# Designing a minibinder against a GntR family regulator

The target is a GntR family bacterial regulatory protein from Bacilli.

Target sequence: MLPAYMKIHDQIKKDIDEGSWKIGERLPSERDLAEEFAVSRMTLRQAISLLVEEGVLERRVGSGTFVSSTRVQERMRGTTSFTEIVKAQGKTPSSHLISYRRTIPNEQEVAKLGLLPTDNIIRMERVRYADKVPVVYEVASIPEKFIKNFKKEEVTKHFS

Starting binder: MKLKEVYFDSKTGRFFIISHGILIEFDPLFPDLDKEMPETEFKFYIDDEPYTVTARTIREAFEKMLEIRDEVLRRR

A model of the two together, with the target as the first chain:
């Protein structure tokens, strides 16, 4: 038997996965959602707080609660970074930066990240190494809003 | 132990993950990651269809994922 807040959590997560709310969409208020789900506001708040902690939802101060741009991430929750994977193998990670561009998103980036076509991203192309052996070729697409205050070198370091 | 899920998008021909709102598309080159671990189930998706492989190394997991990808793409 699941606690009521877990049932609500699972239902909202399912609704997001099924596309009932789009990436970046603003959710109804906690009051309105509690009424819609026929639960107490405290129960609804617990569910929302858990979804925010999990990165499914995002609170924006003064603006409300939004479906996180990482909606697809639900199936990949708790992803271990490449650097952590290589270190766990007892190897030394490194990388070679091929390109770093500020640009508008392509069709796939818009769809997968829930961006506006007019948003800006950084597209970063790298070869990643373990003990100087090339292991993966990677293209990272980073919404500019996440990195606005970072220099290029800080971005490449933070997104390893 | 369960590891994280990876996607393959047949339209782009690339594997991808999304992490903290960031899209990471990648191609394995030489996944020489052979450190043995407990037998682990790896879930991945090809155009939203789920698949599972079981492996004791990351290299083995990738090899199995690539075999499944190649078979799926051959049928299209």

All structures and outcomes here are computed predictions, not experimental measurements.

## Step 1

Could the binder replacements Gly21 to Ala and Lys35 to Phe weaken the interaction? Yes, predicted binding is far weaker, with no reliable pose. In the baseline, the best design so far, loop residue Gly21 grazes target Leu113, Pro143 and Phe146, while loop residue Lys35 hydrogen-bonds to target Ala88 and Gln89. Alanine may strain the turn, or phenylalanine may suit that polar site poorly.

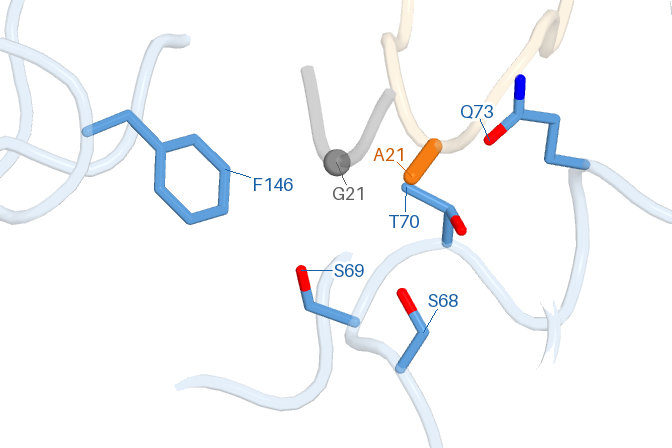
Gly21 to Ala, overlaid on the baseline pose near target Gln73 and Phe146, with the old side chain gray, the new orange and target residues blue. These views use one predicted model apiece and draw its polar contacts as dashes; the text counts only contacts that most of the models share.

## Step 2

Is predicted binding gained or reduced with Ser19 to Thr and Glu25 to Leu? Greatly reduced, with no dependable placement. Ser19, in the binder's second strand, has no lasting target contact. Glu25, in the third, pairs with target Val139 through its backbone, which leucine could also do, so the contacts leave this unexplained.

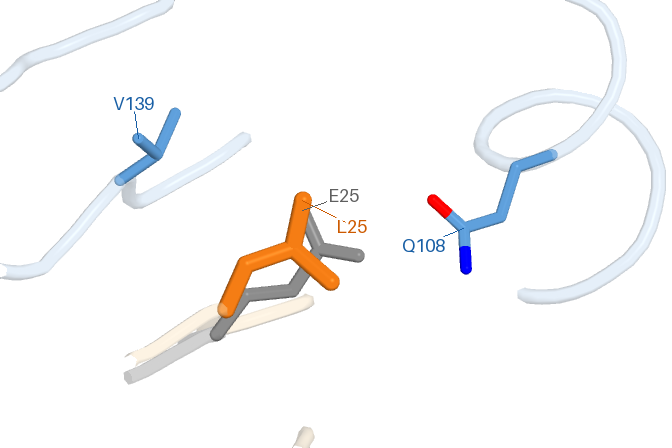
Glu25 to Leu, with target Gln108 and Val139.

## Step 3

Do Glu5 to Trp and Phe30 to Tyr move predicted binding up, down or not at all? Far down, and the pose is uncertain. Both sit in binder loops. Glu5 has no stable contact, while Phe30 rests on target Pro134 and bonds to its backbone. The bulky indole or the added hydroxyl could be responsible.

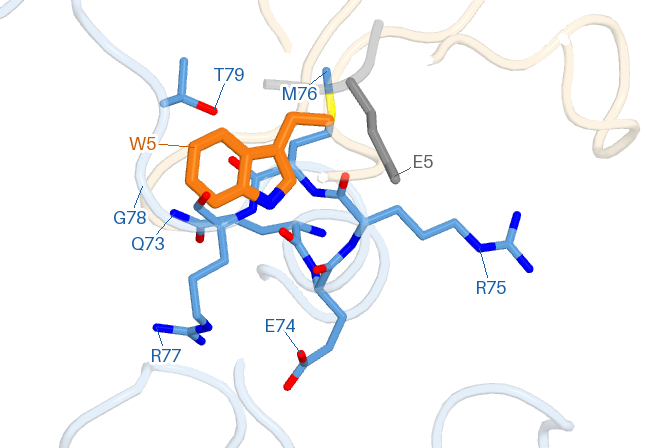
Glu5 to Trp, overlaid on the baseline pose beside target Gln73 through Thr79.

## Step 4

Do Glu5 to Asp, Tyr7 to Asp and Lys35 to His hurt predicted binding? Yes, severely, leaving no trustworthy pose. Only Lys35 holds the target in the baseline, and histidine may be too short to reach Ala88. Aspartate at position 7 could also destabilize the binder's first strand.

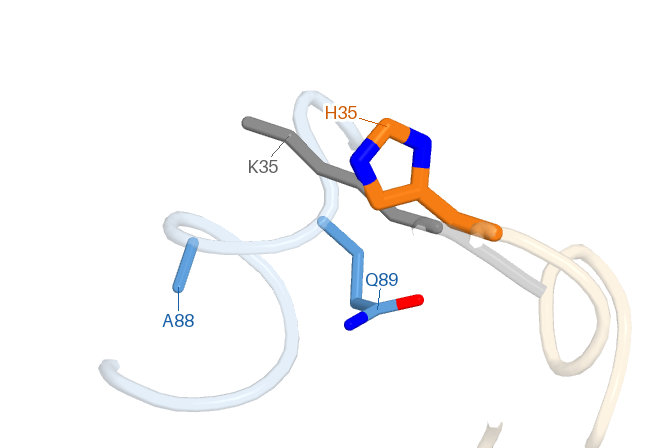
Lys35 to His, overlaid on the baseline pose with target Ala88 and Gln89.

## Step 5

Could Ile24 to Thr and Asp48 to Tyr weaken the interaction? Yes, the predicted loss is large. Thr24, in the third strand, lies against target Glu138 just as isoleucine does. Tyr48 brings a previously unengaged binder loop against target Leu2, Pro3 and Met6. These retained and added contacts do not account for the drop.

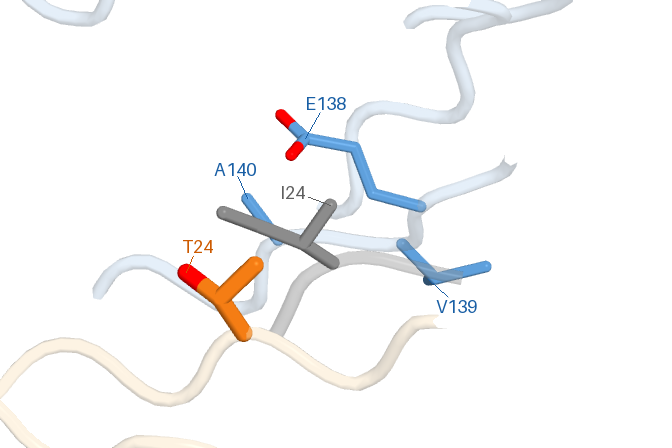
Ile24 to Thr, with target Glu138, Val139 and Ala140.

## Step 6

Is predicted binding gained or reduced with Tyr7 to Phe, Phe30 to Pro and Asp32 to Met? Sharply reduced, and the binder shifts. Position 7 stays clear of the target. Pro30, which has no amide hydrogen, loses the packing and backbone bond with target Pro134. Met32 trades the bonds to target Lys91, including a salt bridge, for packing on Val135 and Val136.

Binder Pro31 gains contact with target Val133, but Leu33 and Asp34 release target Gln89. Binder Lys35 lets go of target Ala88 and approaches the like-charged Lys91. The loop's polar anchors appear to matter.

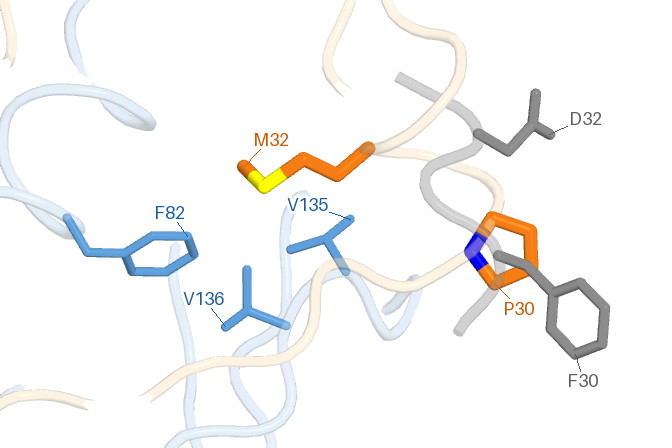
Asp32 to Met and Phe30 to Pro, with the old binder overlaid on the new pose near target Phe82, Val135 and Val136.

## Step 7

Up, down or flat: where do Ile17 to Leu, Phe26 to Val and Leu29 to Met take predicted binding? Far down, with no reliable pose. Ile17, in the second strand, makes no lasting target contact. Phe26, in the third, covers target Val136 and Glu138, and loop residue Leu29 lies along target Pro134 through Tyr137. The smaller valine may leave a gap, though its effect is not isolated.

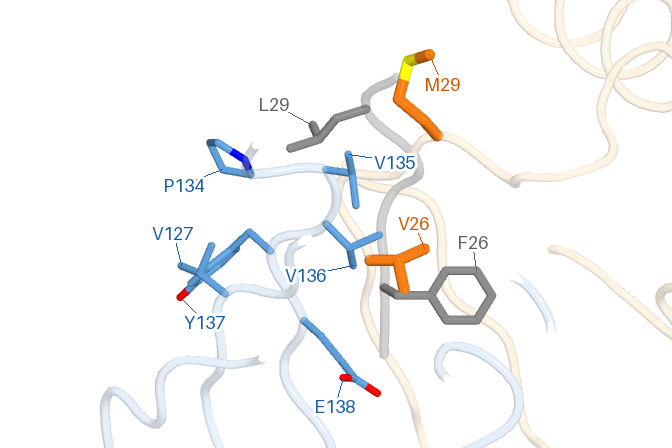
Leu29 to Met and Phe26 to Val, with target Val127 and Pro134 through Glu138.

## Step 8

Do Ile22 to Val, Ile24 to Met and Leu29 to Phe hurt predicted binding? Yes. In the third strand, Val22 keeps target Ile142 but exchanges Phe159 for Thr79, and Met24 moves from target Glu138 to Thr79 and Ala140. Phe29 preserves leucine's contacts. Losing hydrophobic packing on Phe159 is one plausible cost.

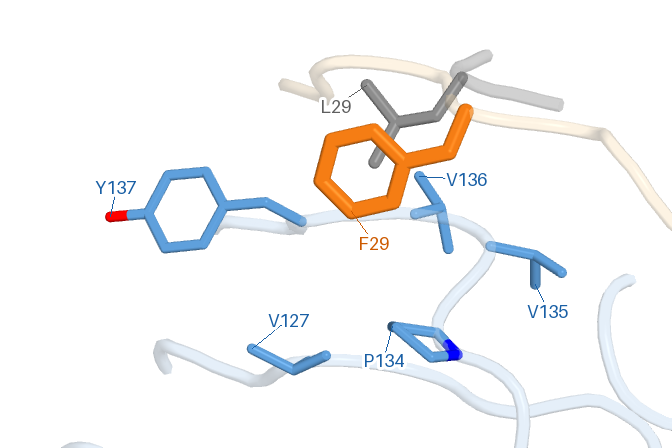
Leu29 to Phe, with target Val127 and Pro134 through Tyr137.

## Step 9

Could Phe16 to Met, Glu25 to Lys and Asp32 to Trp weaken the interaction? Yes, predicted binding falls steeply, and placement is uncertain. The replacements remove a second-strand ring from target Lys112, reverse the charge at position 25, and eliminate the acid that pairs with target Lys91. Any could contribute.

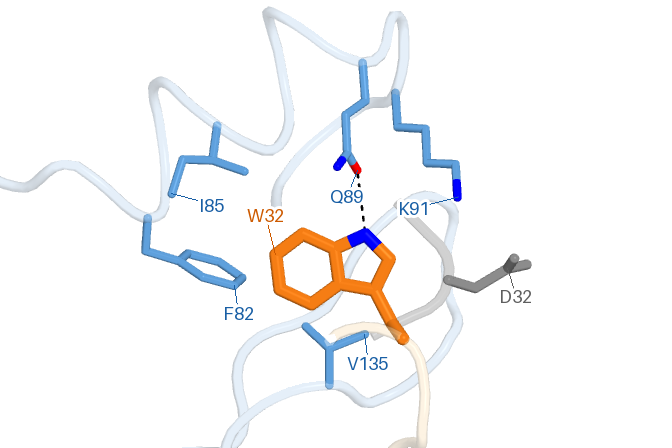
Asp32 to Trp, with target Phe82, Ile85, Gln89, Lys91 and Val135.

## Step 10

Is predicted binding gained or reduced with Leu29 to Met and Pro31 to Lys? Reduced. Met29 retains leucine's packing and its backbone bond to target Val135. Position 31 only brushes the target, at Val135 before and Val133 after. With contacts so similar, the cost may lie in a more flexible loop.

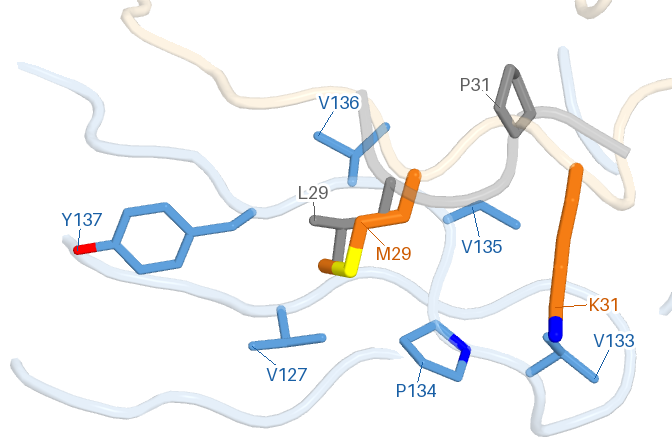
Leu29 to Met and Pro31 to Lys, with target Val127 and Val133 through Tyr137.

## Step 11

Do His20 to Ser, Lys35 to Ile and Asp48 to Glu send predicted binding up, down or nowhere? Far down. Loop residue 20 goes from skimming target Phe146 to packing and hydrogen-bonding with Arg75, while position 48 stays unengaged. Ile35 still touches target Gln89 but loses the hydrogen bonds to it and Ala88, and binder Asp34 loses its bond to Gln89. This again suggests that lysine helps secure the loop.

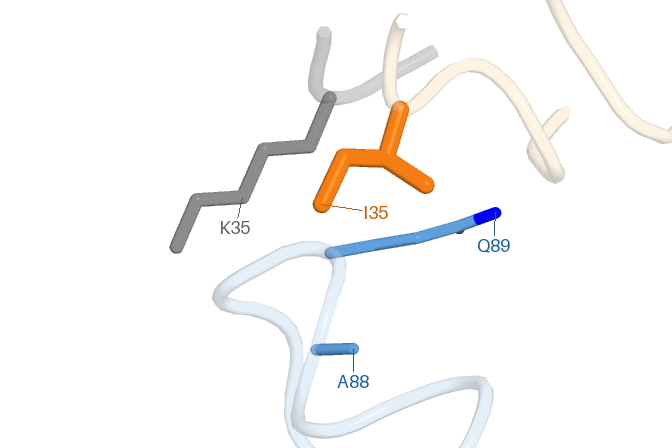
Lys35 to Ile, with target Ala88 and Gln89.

## Step 12

Do Phe16 to Tyr, Ile24 to Thr and Phe30 to Ile hurt predicted binding? No, they help, and all three enter the baseline. Tyr16 stays against target Lys112, and Thr24 against Glu138. Ile30 keeps its hold on target Pro134 and adds Val133, so a branched aliphatic side chain may suit this patch. No replacement earns sole credit, but Thr24's presence here points toward Tyr48 as the liability in step 5.

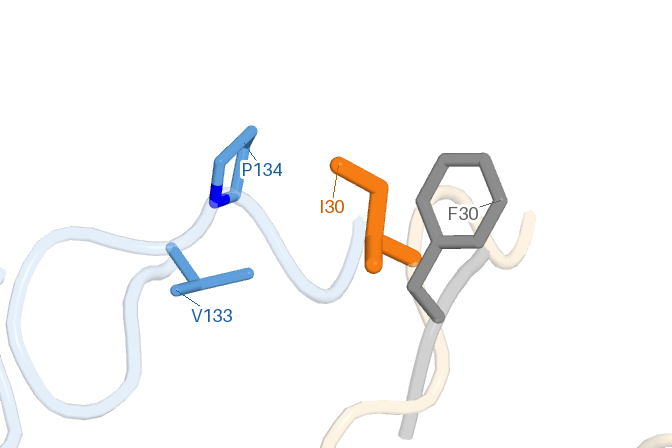
Phe30 to Ile, with target Val133 and Pro134.

## Step 13

Could Ser19 to Arg and Glu36 to Pro weaken the interaction? Yes, predicted binding is weaker. Position 19 swaps a glancing contact with target Thr79 for one with Gly78, and loop position 36 stays off the target. The contacts offer no clear explanation.

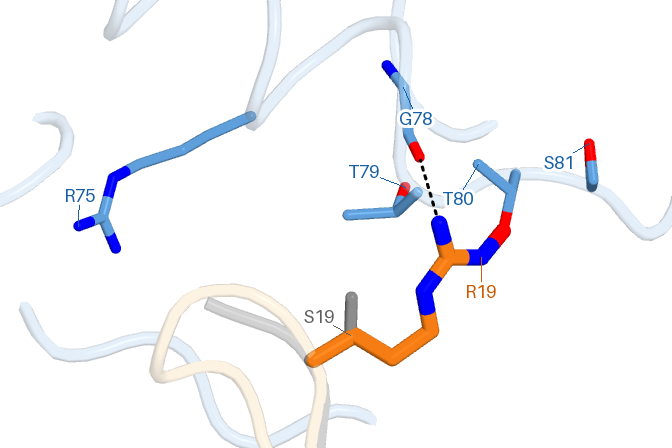
Ser19 to Arg, with target Arg75 and Gly78 through Ser81.

## Step 14

Is predicted binding gained or reduced with Leu23 to Phe and Thr24 to Leu? Heavily reduced, with no dependable pose. In the baseline's third strand, Leu23 nestles among target Glu109, Lys112, Leu113 and Ser141, pairing with the Ser141 backbone, while Thr24 meets Glu138. Larger side chains may push the paired strands apart.

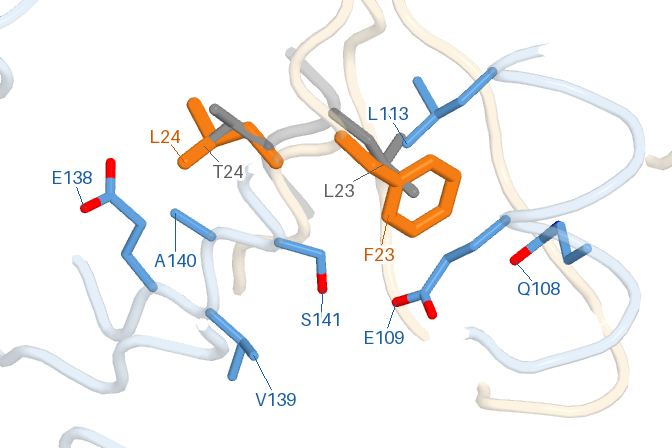
Leu23 to Phe and Thr24 to Leu, with target Gln108, Glu109, Leu113 and Glu138 through Ser141.

## Step 15

Up, down or flat: how do His20 to Gly and Pro28 to Val affect predicted binding? Up, and both join the baseline. His20, by now resting on target Arg75, gives way to a glycine that keeps only the bond from its own backbone to that residue. Val28, in the third strand, grazes target Val135 and Val136 as proline does, while binder Phe26 loses Val136. Since contacts diminish, the benefit may come from a more relaxed backbone.

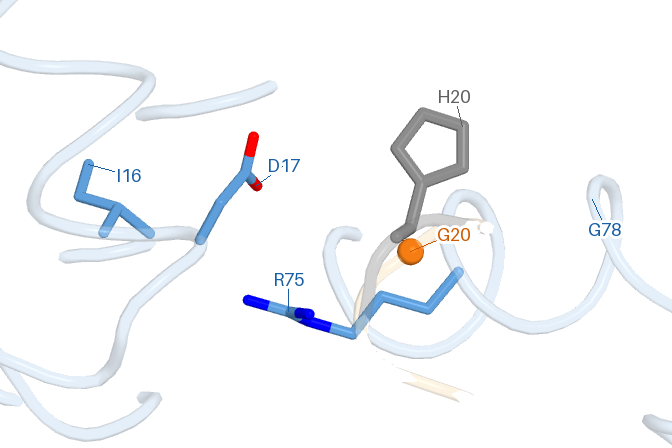
His20 to Gly, with target Ile16, Asp17, Arg75 and Gly78.

## Step 16

Do Glu25 to Met and Ile58 to Glu hurt predicted binding? Yes, greatly, and no reliable pose emerges. Methionine removes the charge from the residue paired with target Val139. Ile58, in the binder's first helix, only skims target Ile85 and Gln89, and a charge there might disturb local packing. The two effects cannot be separated.

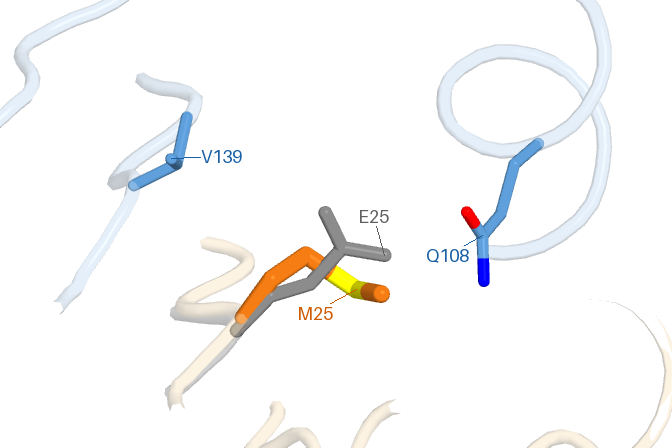
Glu25 to Met, with target Gln108 and Val139.

## What the target asks of a binder

The best design comes from step 15 and carries Tyr16, Gly20, Thr24, Val28 and Ile30. It has a confidently modelled interface and is predicted to bind better than the start.

Final binder: MKLKEVYFDSKTGRFYIISGGILTEFDVLIPDLDKEMPETEFKFYIDDEPYTVTARTIREAFEKMLEIRDEVLRRR

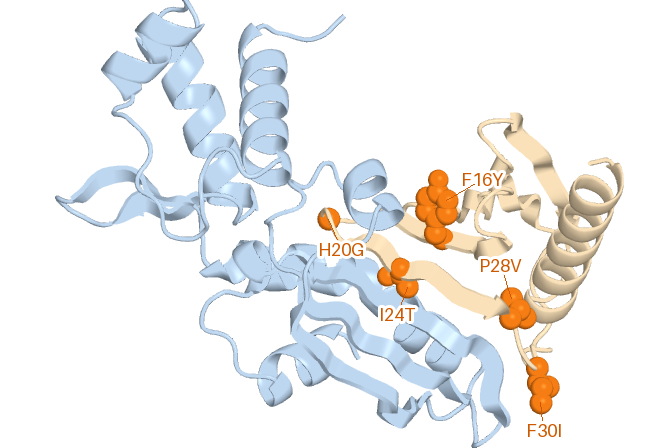
The final complex, with the target pale blue, the binder pale orange and side chains that differ from the start as orange spheres.

The predictions favor backbone pairing of binder positions 23, 25, 27, 29 and 30 with target Ser141, Val139, Tyr137, Val135 and Pro134, respectively. Along this edge they favor aliphatic side chains at 22, 23, 29 and 30, a compact threonine at 24 and an aromatic ring at 26. Glutamate at 25 looks worth keeping, since every variant replacing it loses a reliable pose.

On one flank, the favored binder surrounds target Lys112 with Asp9 for a salt bridge and Tyr16 and Ile18 for packing, while Gly20 bonds to target Arg75. On the other, it offers an acid at 32 for target Lys91 and a lysine at 35 for target Ala88 and Gln89.

The predictions argue against proline at 30, extra bulk at 23 and 24, and hydrophobic replacements at 32 and 35. Because every step combines replacements, these preferences remain inferences.